The target is a bacterial Knr4/Smi1-like domain-containing protein. Its binding site spans helices, strands and loops, and mixes exposed aromatic and aliphatic side chains with charges of both signs. A 92-residue minibinder meets this surface through its second and third helices and the loop between them. All structures here are modelled, so read every effect on binding as a prediction rather than a measurement.

Target sequence: MIFDLITTSNILEKGDLESLDNYVFENGKGFPVSYKNFVKKYGYGLSCELFIIYIPMKEYGDSFFIRSKEIISTYQDVLDNEEELWFDLGLNVKHDKLKYLIPFSISENGDYLFWDISTENKNEYDIYITDFRGVAFTKVANNLYELFDKITSNKNFKKALHYNETNLPKLFKPLKQKTLTNKI

Starting binder, the initial lead: MMSEEEEKDELDYFEEEAEKAEEEVDEAESISEESKRRLRSYARALRRLIKEYKRAIKDSDDDDIVEKFLESVQDFLEEVQEELKELKEEAE

Computed backbone of the complex, before any changes:
């Protein structure tokens, strides 16, 4: 399987490839293979005019390690401070499963993408999306190849993007992180 | 295009309106507890979107990405305000 997004410029930020290859989650496994291949091909940018997929970039702004922690802490704060949750984690995602959900992307509409690392199969994890309200988790793909195929398909995009009127373009717009001042 | 001062003023507005919405939910005596929980979830989701807009302003060099997050915040704030108005009118 391959990614067929067309880049809109030549300047790619691929981040910290050593961390990409070597990082291990609590399940004893690394980043999923489709994600590693995506990052090695494209790097940091806006996918399909909708998703920013976070990549390892050490301690800079949109680094996976910063953003994943920030996003999950928001959900954890809600769980820690409210006995009756204002959001439903869905039939497939229970309160005690949040520790297995790893945020890795945001959409320009404020949706998040998560891996469920409890679902490891052949070095891939199931992918979930929230809506911009963050009140439900819906499984949308088994890997990034499938995700991008769905959201760019004129027949299948509604299976992942309920609110969209059209499928998404096969584009990748490279982005650059603003350099963290004081940290080099 | 908006200056940094204009972006800060706009952020202050969104934060104030989100806080106002939460206070109105908490102070509503005639709205059911189930409706209050739902409105609280909307107001807190709005605050999360405002945080993402702040990050886009700070961290993105792309004006289109910043504008898209702004549109998302504006749309969701309007939805929260409309829901509050409808529930208050029903309570009368």
């Amino acid at each position: 399987m391959i990614f067929d997004l067309i880049t809109t410029s030549n300047i790619l930020e691929k981040g910290d490839l050593e961390s990409l290859d070597n990082y291990v989650f609590e399940n004893g496994k690394g980043f999923p293979v489709s994600y590693k291949n995506f990052v090695k091909k494209y790097g940091y940018g806006l996918s399909c005019e909708l998703f920013i997929i976070y990549i390892p970039m050490k301690e800079y702004g949109d680094s996976f390690f910063i953003r994943s922690k920030e996003i999950i802490s928001t959900y954890q704060d809600v769980l820690d401070n409210e006995e009756e949750l204002w959001f439903d984690l869905g039939l497939n995602v229970k309160h005690d499963k949040l520790k297995y959900l790893i945020p890795f992307s945001i959409s320009e509409n404020g949706d998040y993408l998560f891996w469920d690392i409890s679902t490891e199969n052949k070095n891939e994890y199931d992918i979930y999306i929230t809506d911009f309200r963050g009140v439900a988790f819906t499984k949308v793909a088994n890997n990034l190849y499938e995700l991008f195929d769905k959201i760019t398909s004129n027949k299948n995009f509604k299976k992942a993007l309920h609110y969209n009127e059209t499928n998404l373009p096969k584009l990748f717009k490279p982005l650059k992180q603003k350099t963290l001042t004081n940290k080099i | 295009m908006m200056s940094e001062e204009e972006e800060k003023d706009e952020l202050d507005y969104f934060e104030e309106e989100a806080e106002k919405a939460e206070e109105e939910v908490d102070e509503a005596e005639s709205i059911s507890e189930e409706s209050k929980r739902r409105l609280r979830s909307y107001a807190r989701a709005l605050r999360r979107l405002i945080k993402e807009y702040k990050r886009a302003i700070k961290d993105s060099d792309d004006d289109d990405i910043v504008e898209k997050f702004l549109e998302s915040v504006q749309d969701f704030l309007e939805e929260v305000q409309e829901e509050l108005k409808e529930l208050k009118e029903e309570a009368e």

The first candidate mutates binder alanine 45 to arginine, and it ranks worse than the start. Ala45 rests against target Arg133, so the mutation brings a long, positive side chain toward another. Crowding or repulsion could matter, but the candidate has no reliable pose in which to check either.

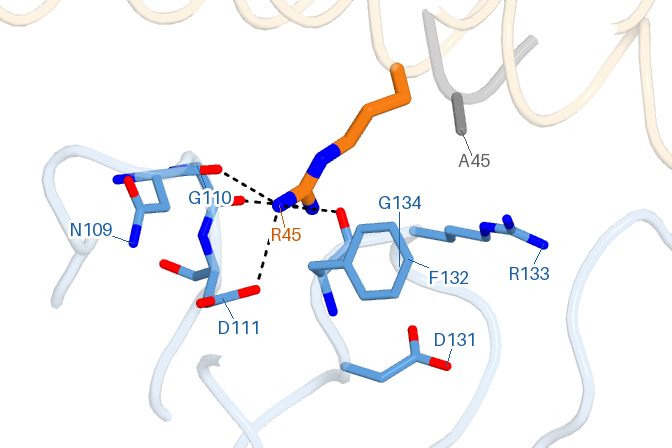
Alanine 45 to arginine near target Phe132 and Arg133, with the old side chain gray, the new one orange and target residues blue. Dashes in these pictures mark polar contacts in a single prediction; the text goes by what most predictions agree on, which may be fewer bonds.

Changing arginine 55 to lysine together with serine 60 to alanine is expected to reduce affinity. In the current lead, Arg55 on helix 2 forms salt bridges with target Asp62 and Glu70 and hydrogen bonds to the Gly61 backbone, while loop residue Ser60 bonds through its backbone to target Lys178. Lysine keeps the charge but offers fewer hydrogen-bonding directions. The resulting placement is uncertain, and neither mutation can be singled out.

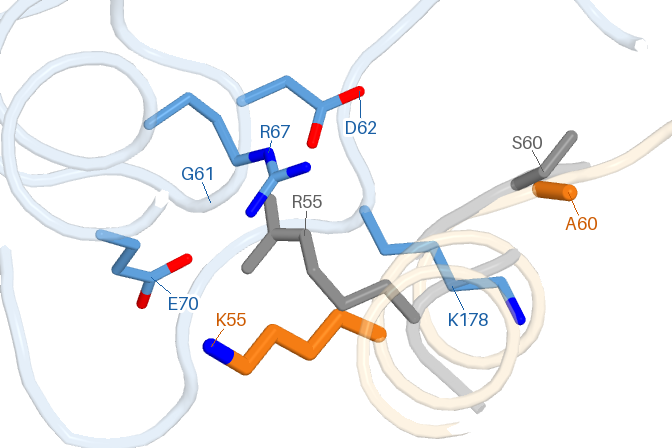
Arginine 55 to lysine and serine 60 to alanine, overlaid on the earlier pose near target Asp62, Arg67, Glu70 and Lys178.

With serine 72 to glutamate, the modelled interface deteriorates sharply. Ser72, on helix 3, hydrogen bonds to the backbone of target Glu108. No dependable pose emerges, but glutamate is plausibly too long for that spot and puts a negative charge beside an acidic residue.

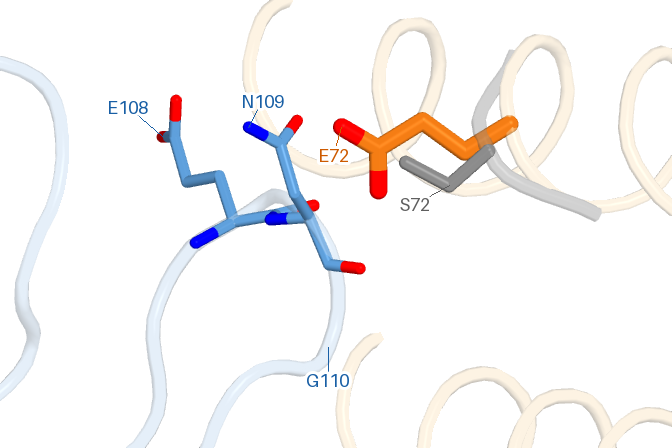
Serine 72 to glutamate, overlaid on the earlier pose beside target Glu108, Asn109 and Gly110.

The candidate combining aspartate 62 to serine and lysine 68 to glutamine ranks far worse. Binder Asp62 forms a salt bridge with target Lys173, and binder Lys68 lies against target Glu108. Each mutation removes a charge that complements its neighbour, which may explain the loss, though their shares are unknown and the new pose is unresolved.

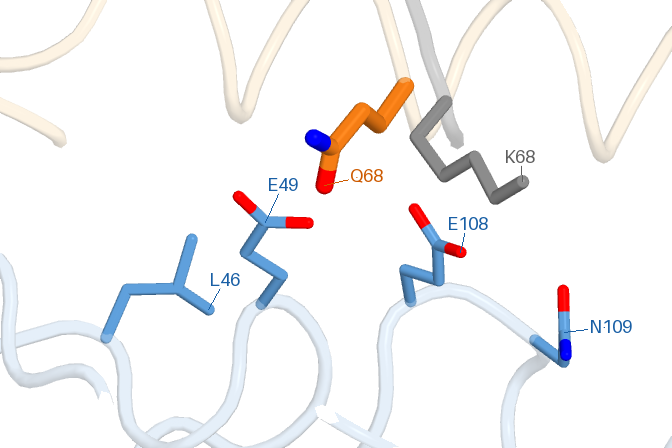
Lysine 68 to glutamine, with target Leu46, Glu49, Glu108 and Asn109.

Leucine 49 to proline, paired with arginine 55 to leucine, is expected to reduce affinity. Leu49 contacts target Phe132 from within helix 2, where proline would tend to break the helix. Leucine at 55 cannot make the arginine's salt bridges. Either could be responsible, and the model cannot place this binder with confidence.

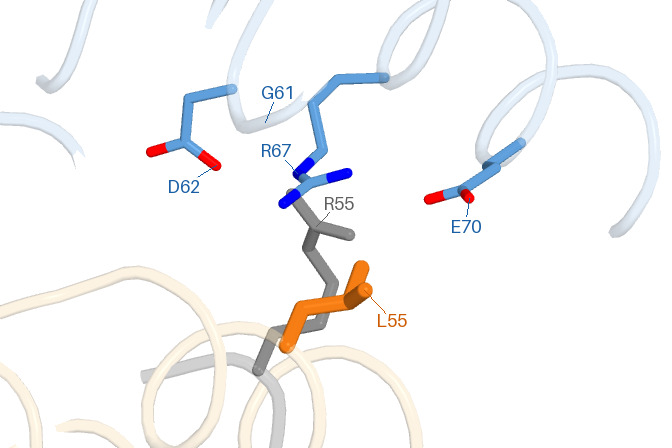
Arginine 55 to leucine, with target Gly61, Asp62, Arg67 and Glu70.

Mutating glutamate 52 to tyrosine gives a much worse ranking. Binder Glu52 forms a salt bridge with target Arg67, hydrogen bonds to Tyr112, and lies against both Tyr112 and Ile106. Tyrosine's own contacts are undetermined, but a bulky, neutral ring seems a poor substitute for a carboxylate so well matched to its surroundings.

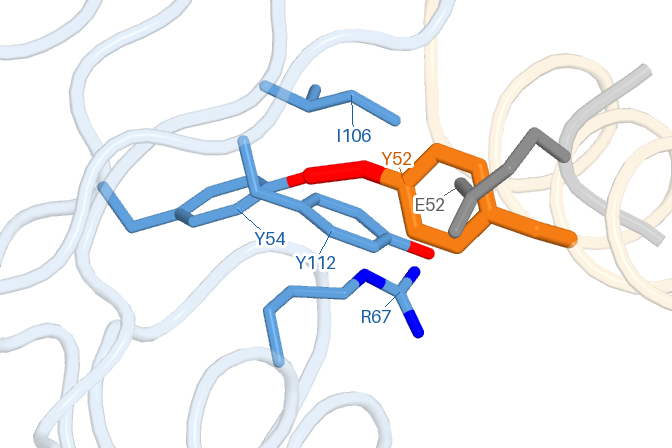
Glutamate 52 to tyrosine among target Tyr54, Arg67, Ile106 and Tyr112.

When arginine 44 goes to histidine, the modelled interface improves. Both side chains lie against target Trp86 from helix 2, and nearby binder Arg48 gains a hydrogen bond to the target's Gly110 backbone. A compact ring may sit on the tryptophan more easily than a long, flexible chain. This candidate becomes the current lead.

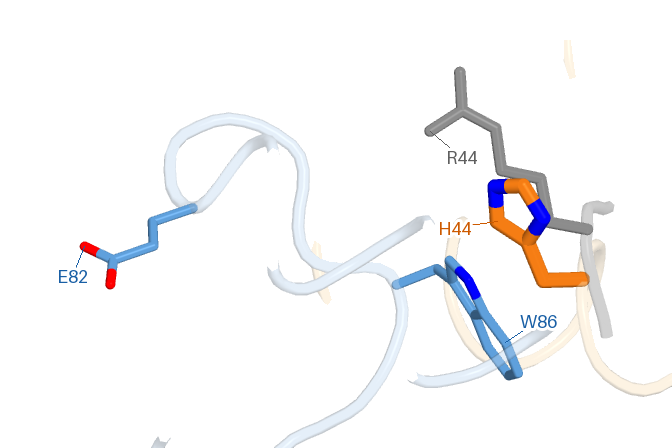
Arginine 44 to histidine beside target Glu82 and Trp86.

Serine 41 to leucine, made with serine 60 to valine, is expected to enhance affinity greatly. Ser41 touches target Trp86 and hydrogen bonds to its backbone, whereas leucine keeps only the packing. In the loop, Val60 trades the backbone bond to target Lys178 for contact with Leu175. Binder Asp59 gains a backbone bond to target Tyr60, while Arg55 loses its bond to Gly61 and Ile65 leaves target Ile52. Covering hydrophobic surface at both ends of the site probably outweighs the lost bonds, although the credit cannot be divided. Both mutations join His44 in the current lead.

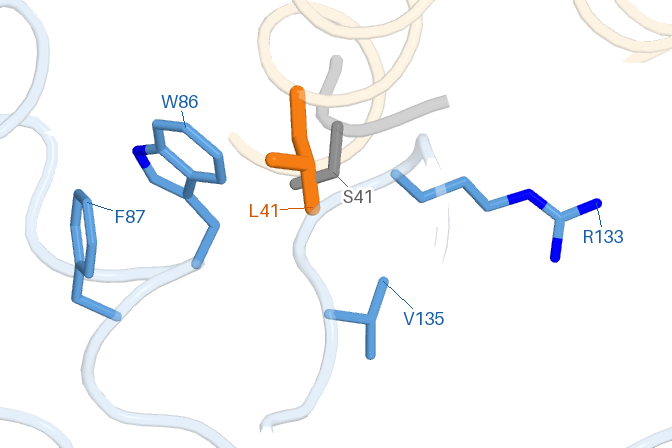
Serine 41 to leucine, with target Trp86, Phe87, Arg133 and Val135.

The next candidate, alanine 45 to arginine with leucine 49 to phenylalanine, ranks worse than the current lead. Arg45 reaches target Trp86 and bonds to the Arg133 backbone, and Phe49 touches Gly110 as well as Phe132. The binder shifts, however, and its Tyr42, Arg48 and Glu52 lose their packing on target Arg133, Tyr112 and Ile106 respectively. The combined bulk appears to displace helix 2, at a cost the new contacts do not repay.

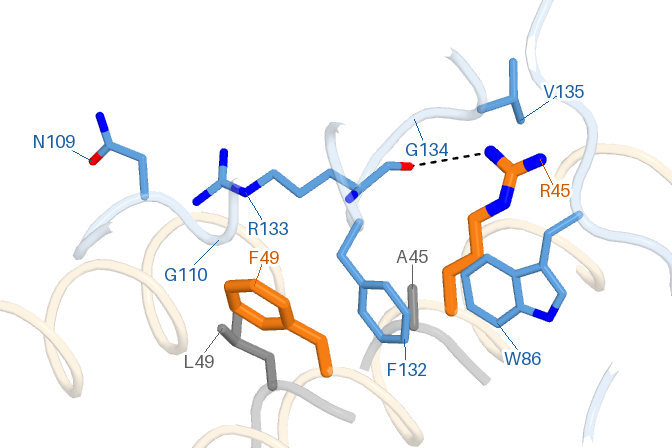
Alanine 45 to arginine and leucine 49 to phenylalanine, with target Trp86, Gly110, Phe132 and Arg133.

Arginine 37 to lysine alongside alanine 45 to arginine leaves the ranking essentially unchanged. Arg37 on helix 2 only grazes target Leu85, and lysine contacts Asp88 instead. Arg45 now forms a salt bridge with target Asp111 and bonds to the Asn109 and Phe132 backbones, while binder Phe76 loses contact with Arg133. Arginine can thus fit at 45 in this setting, which hints that Phe49 contributed to the previous shift. The current lead stays.

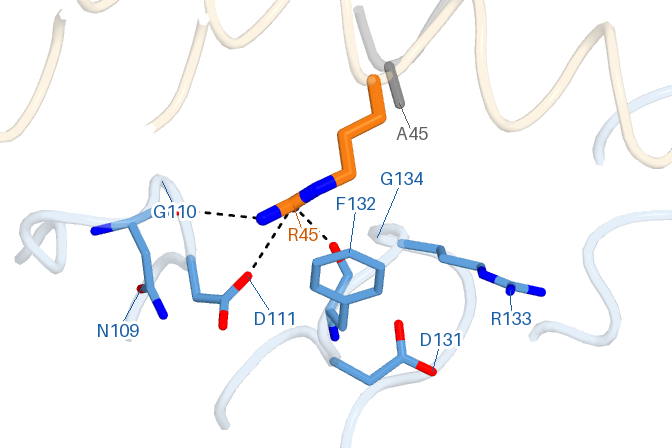
Alanine 45 to arginine, with target Asn109, Asp111, Phe132 and Arg133.

With aspartate 59 to asparagine, the modelled interface holds level. At the end of helix 2, the mutation replaces a like-charge approach to target Asp62 with a hydrogen bond and keeps the backbone bond to Tyr60. Binder Phe69 gains contact with target Ser107, but binder Asp62 loses contact with Leu175. These changes may offset each other, and the mutation is not kept.

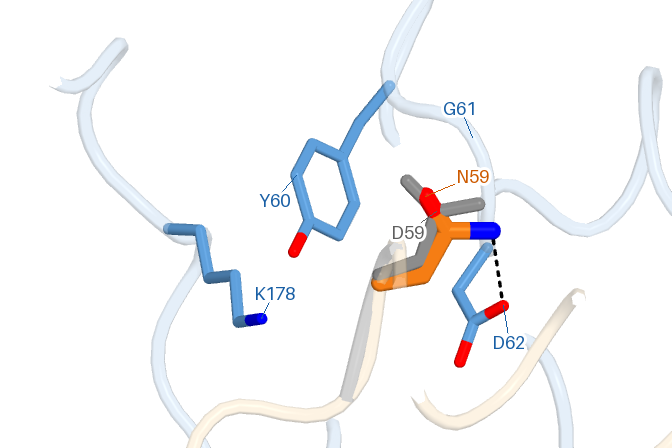
Aspartate 59 to asparagine near target Tyr60, Gly61, Asp62 and Lys178.

On its own, arginine 37 to lysine is expected to leave affinity about the same. Lysine makes a salt bridge with target Asp88, while the one between binder Glu79 and target Arg133 disappears. One ion pair replaces another, and the current lead is unchanged.

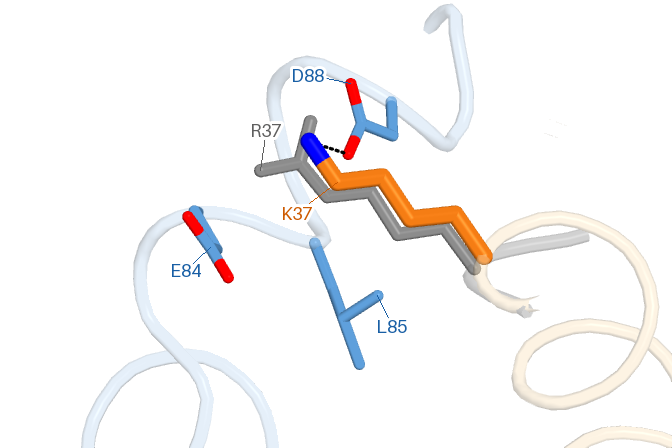
Arginine 37 to lysine beside target Glu84, Leu85 and Asp88.

Aspartate 61 to glutamate ranks on a par with the current lead and is not carried forward. In the binder's loop, Asp61 forms a salt bridge with target Lys176 and rests on Lys178. Glutamate touches both without the bridge, suggesting that an acid near these lysines is enough, whatever its exact pairing.

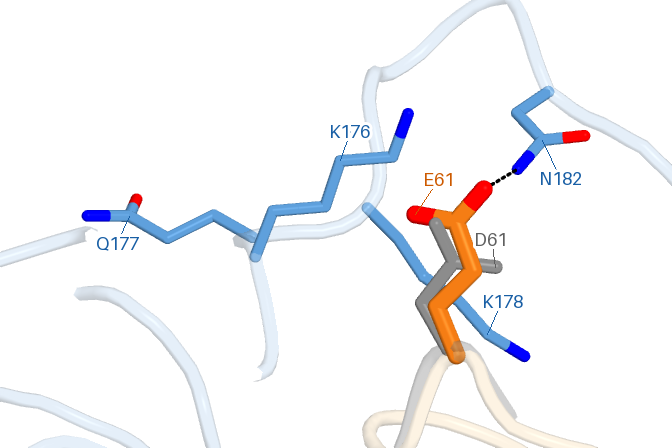
Aspartate 61 to glutamate near target Lys176 and Lys178.

For aspartate 61 to tyrosine, the modelled interface deteriorates. The ring leaves the lysines for target Ile52, Asp62 and Leu175, hydrogen bonding to that aspartate. Although Arg55 regains its bond to target Gly61, binder Ile57 and Lys58 lose their backbone bonds to Lys178, and Asp59 loses its bond to Tyr60. Accommodating the ring seems to disturb the anchoring at the end of helix 2.

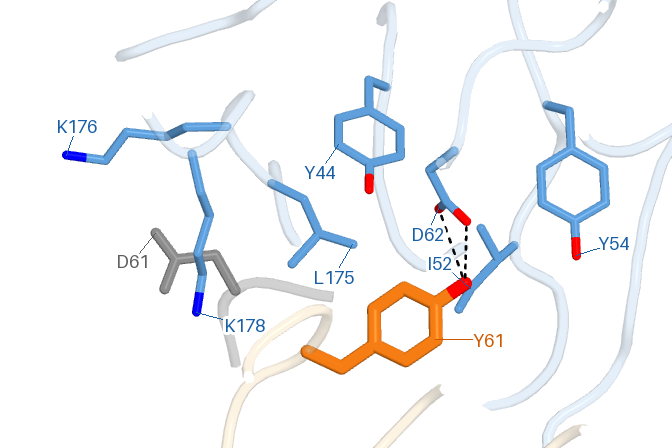
Aspartate 61 to tyrosine, with target Ile52, Asp62, Leu175, Lys176 and Lys178.

Lysine 68 to arginine makes no appreciable difference to the ranking. Arginine keeps the contact with target Glu108 and adds a salt bridge, perhaps worth little because lysine already supplies the complementary charge. Lys68 stays in the current lead.

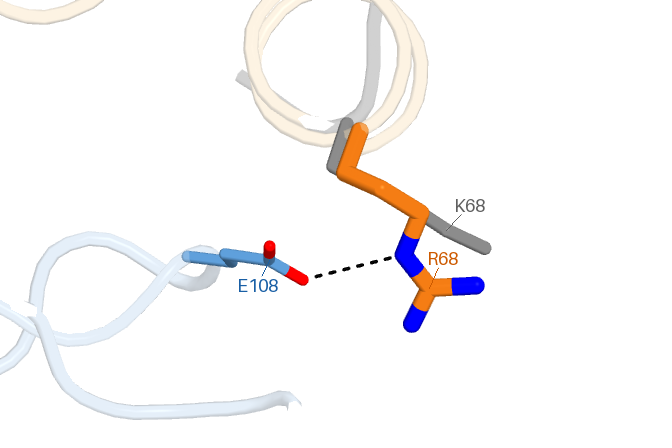
Lysine 68 to arginine beside target Glu108.

Predicted affinity holds steady with arginine 37 to leucine, which is not adopted. Leucine lies against target Leu85 and Asp88, where arginine makes only a glancing contact with Leu85. With basic and hydrophobic side chains faring alike, this edge position appears to contribute little.

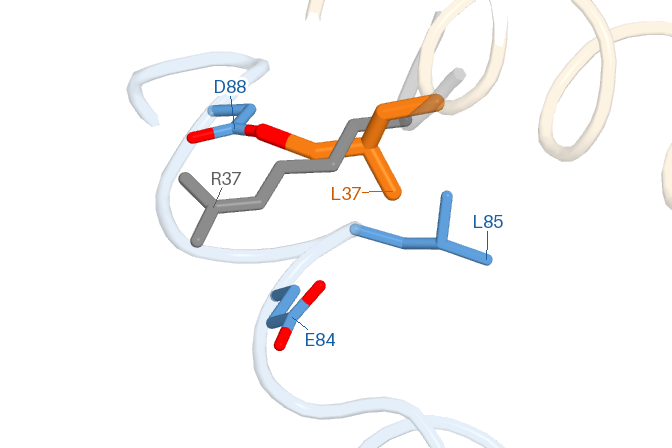
Arginine 37 to leucine beside target Glu84, Leu85 and Asp88.

Arginine 55 to glutamate is expected to reduce affinity sharply. In the current lead, Arg55 lies against target Arg67 despite their like charges, so reversal might seem attractive. Yet glutamate scarcely reaches Arg67, and the pose moves. Binder Glu52 loses its salt bridge with Arg67 and its packing on Ile106, ending up near target Glu70, while Arg48 leaves Tyr112. A likely reading is that a patch containing target Asp62 and Glu70 cannot comfortably take another acid.

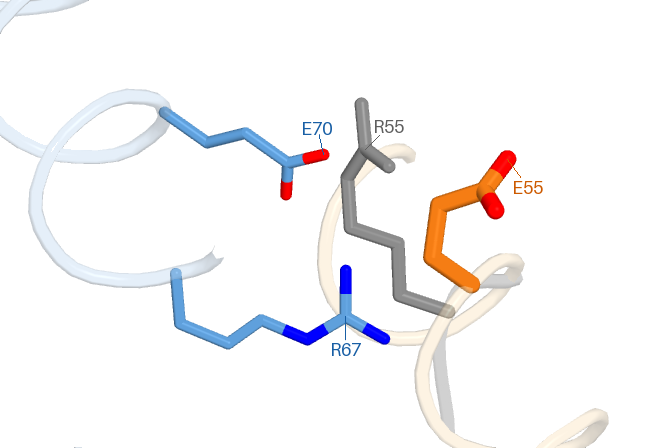
Arginine 55 to glutamate near target Arg67 and Glu70.

The best design overall carries serine 41 to leucine, arginine 44 to histidine and serine 60 to valine. It ranks far better than the start, and its interface is predicted with confidence.

Final binder: MMSEEEEKDELDYFEEEAEKAEEEVDEAESISEESKRRLRLYAHALRRLIKEYKRAIKDVDDDDIVEKFLESVQDFLEEVQEELKELKEEAE

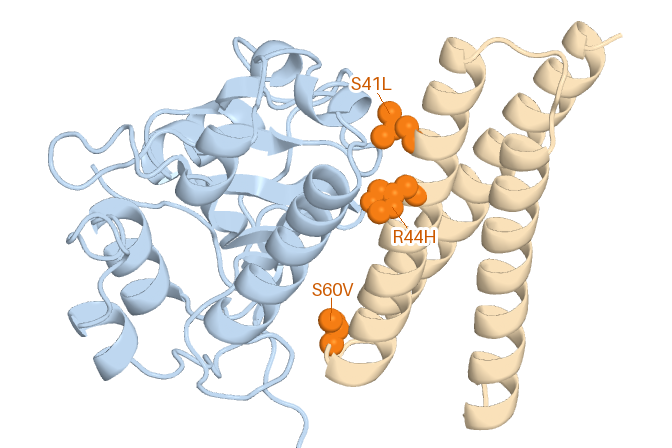
The final complex, with the target pale blue, the binder pale orange and side chains that differ from the start as orange spheres.

For this target, the predictions favor hydrophobic or compact ring side chains at the two ends of the site: binder Leu41 and His44 on target Trp86, and Val60 with Ile65 on target Leu175, bearing in mind that Leu41 and Val60 are only tested together. Between them, binder Leu49 and Phe76 cover target Phe132, Phe69 covers Ile106, and Arg48 lies across Trp86 and Tyr112.

The favored polar core is glutamate at binder position 52 facing target Arg67 and Tyr112, arginine at 55, and a small hydrogen-bonding residue at 72 by the Glu108 backbone. Acids at 61 and 62 suit the target's lysines, and a basic residue at 68 suits Glu108, though the evidence for 62 and 68 is largely joint. Position 37 is permissive, and arginine at 45 brings no predicted gain.

The models argue against acids at 55 or 72, tyrosine at 52 or 61, and enlarging 45 and 49 together. Proline within helix 2 is also a doubtful choice. Extra salt bridges alone earn little here, and the predictions favor packing that preserves both the seating of helix 2 and its backbone bonds to target Tyr60 and Lys178.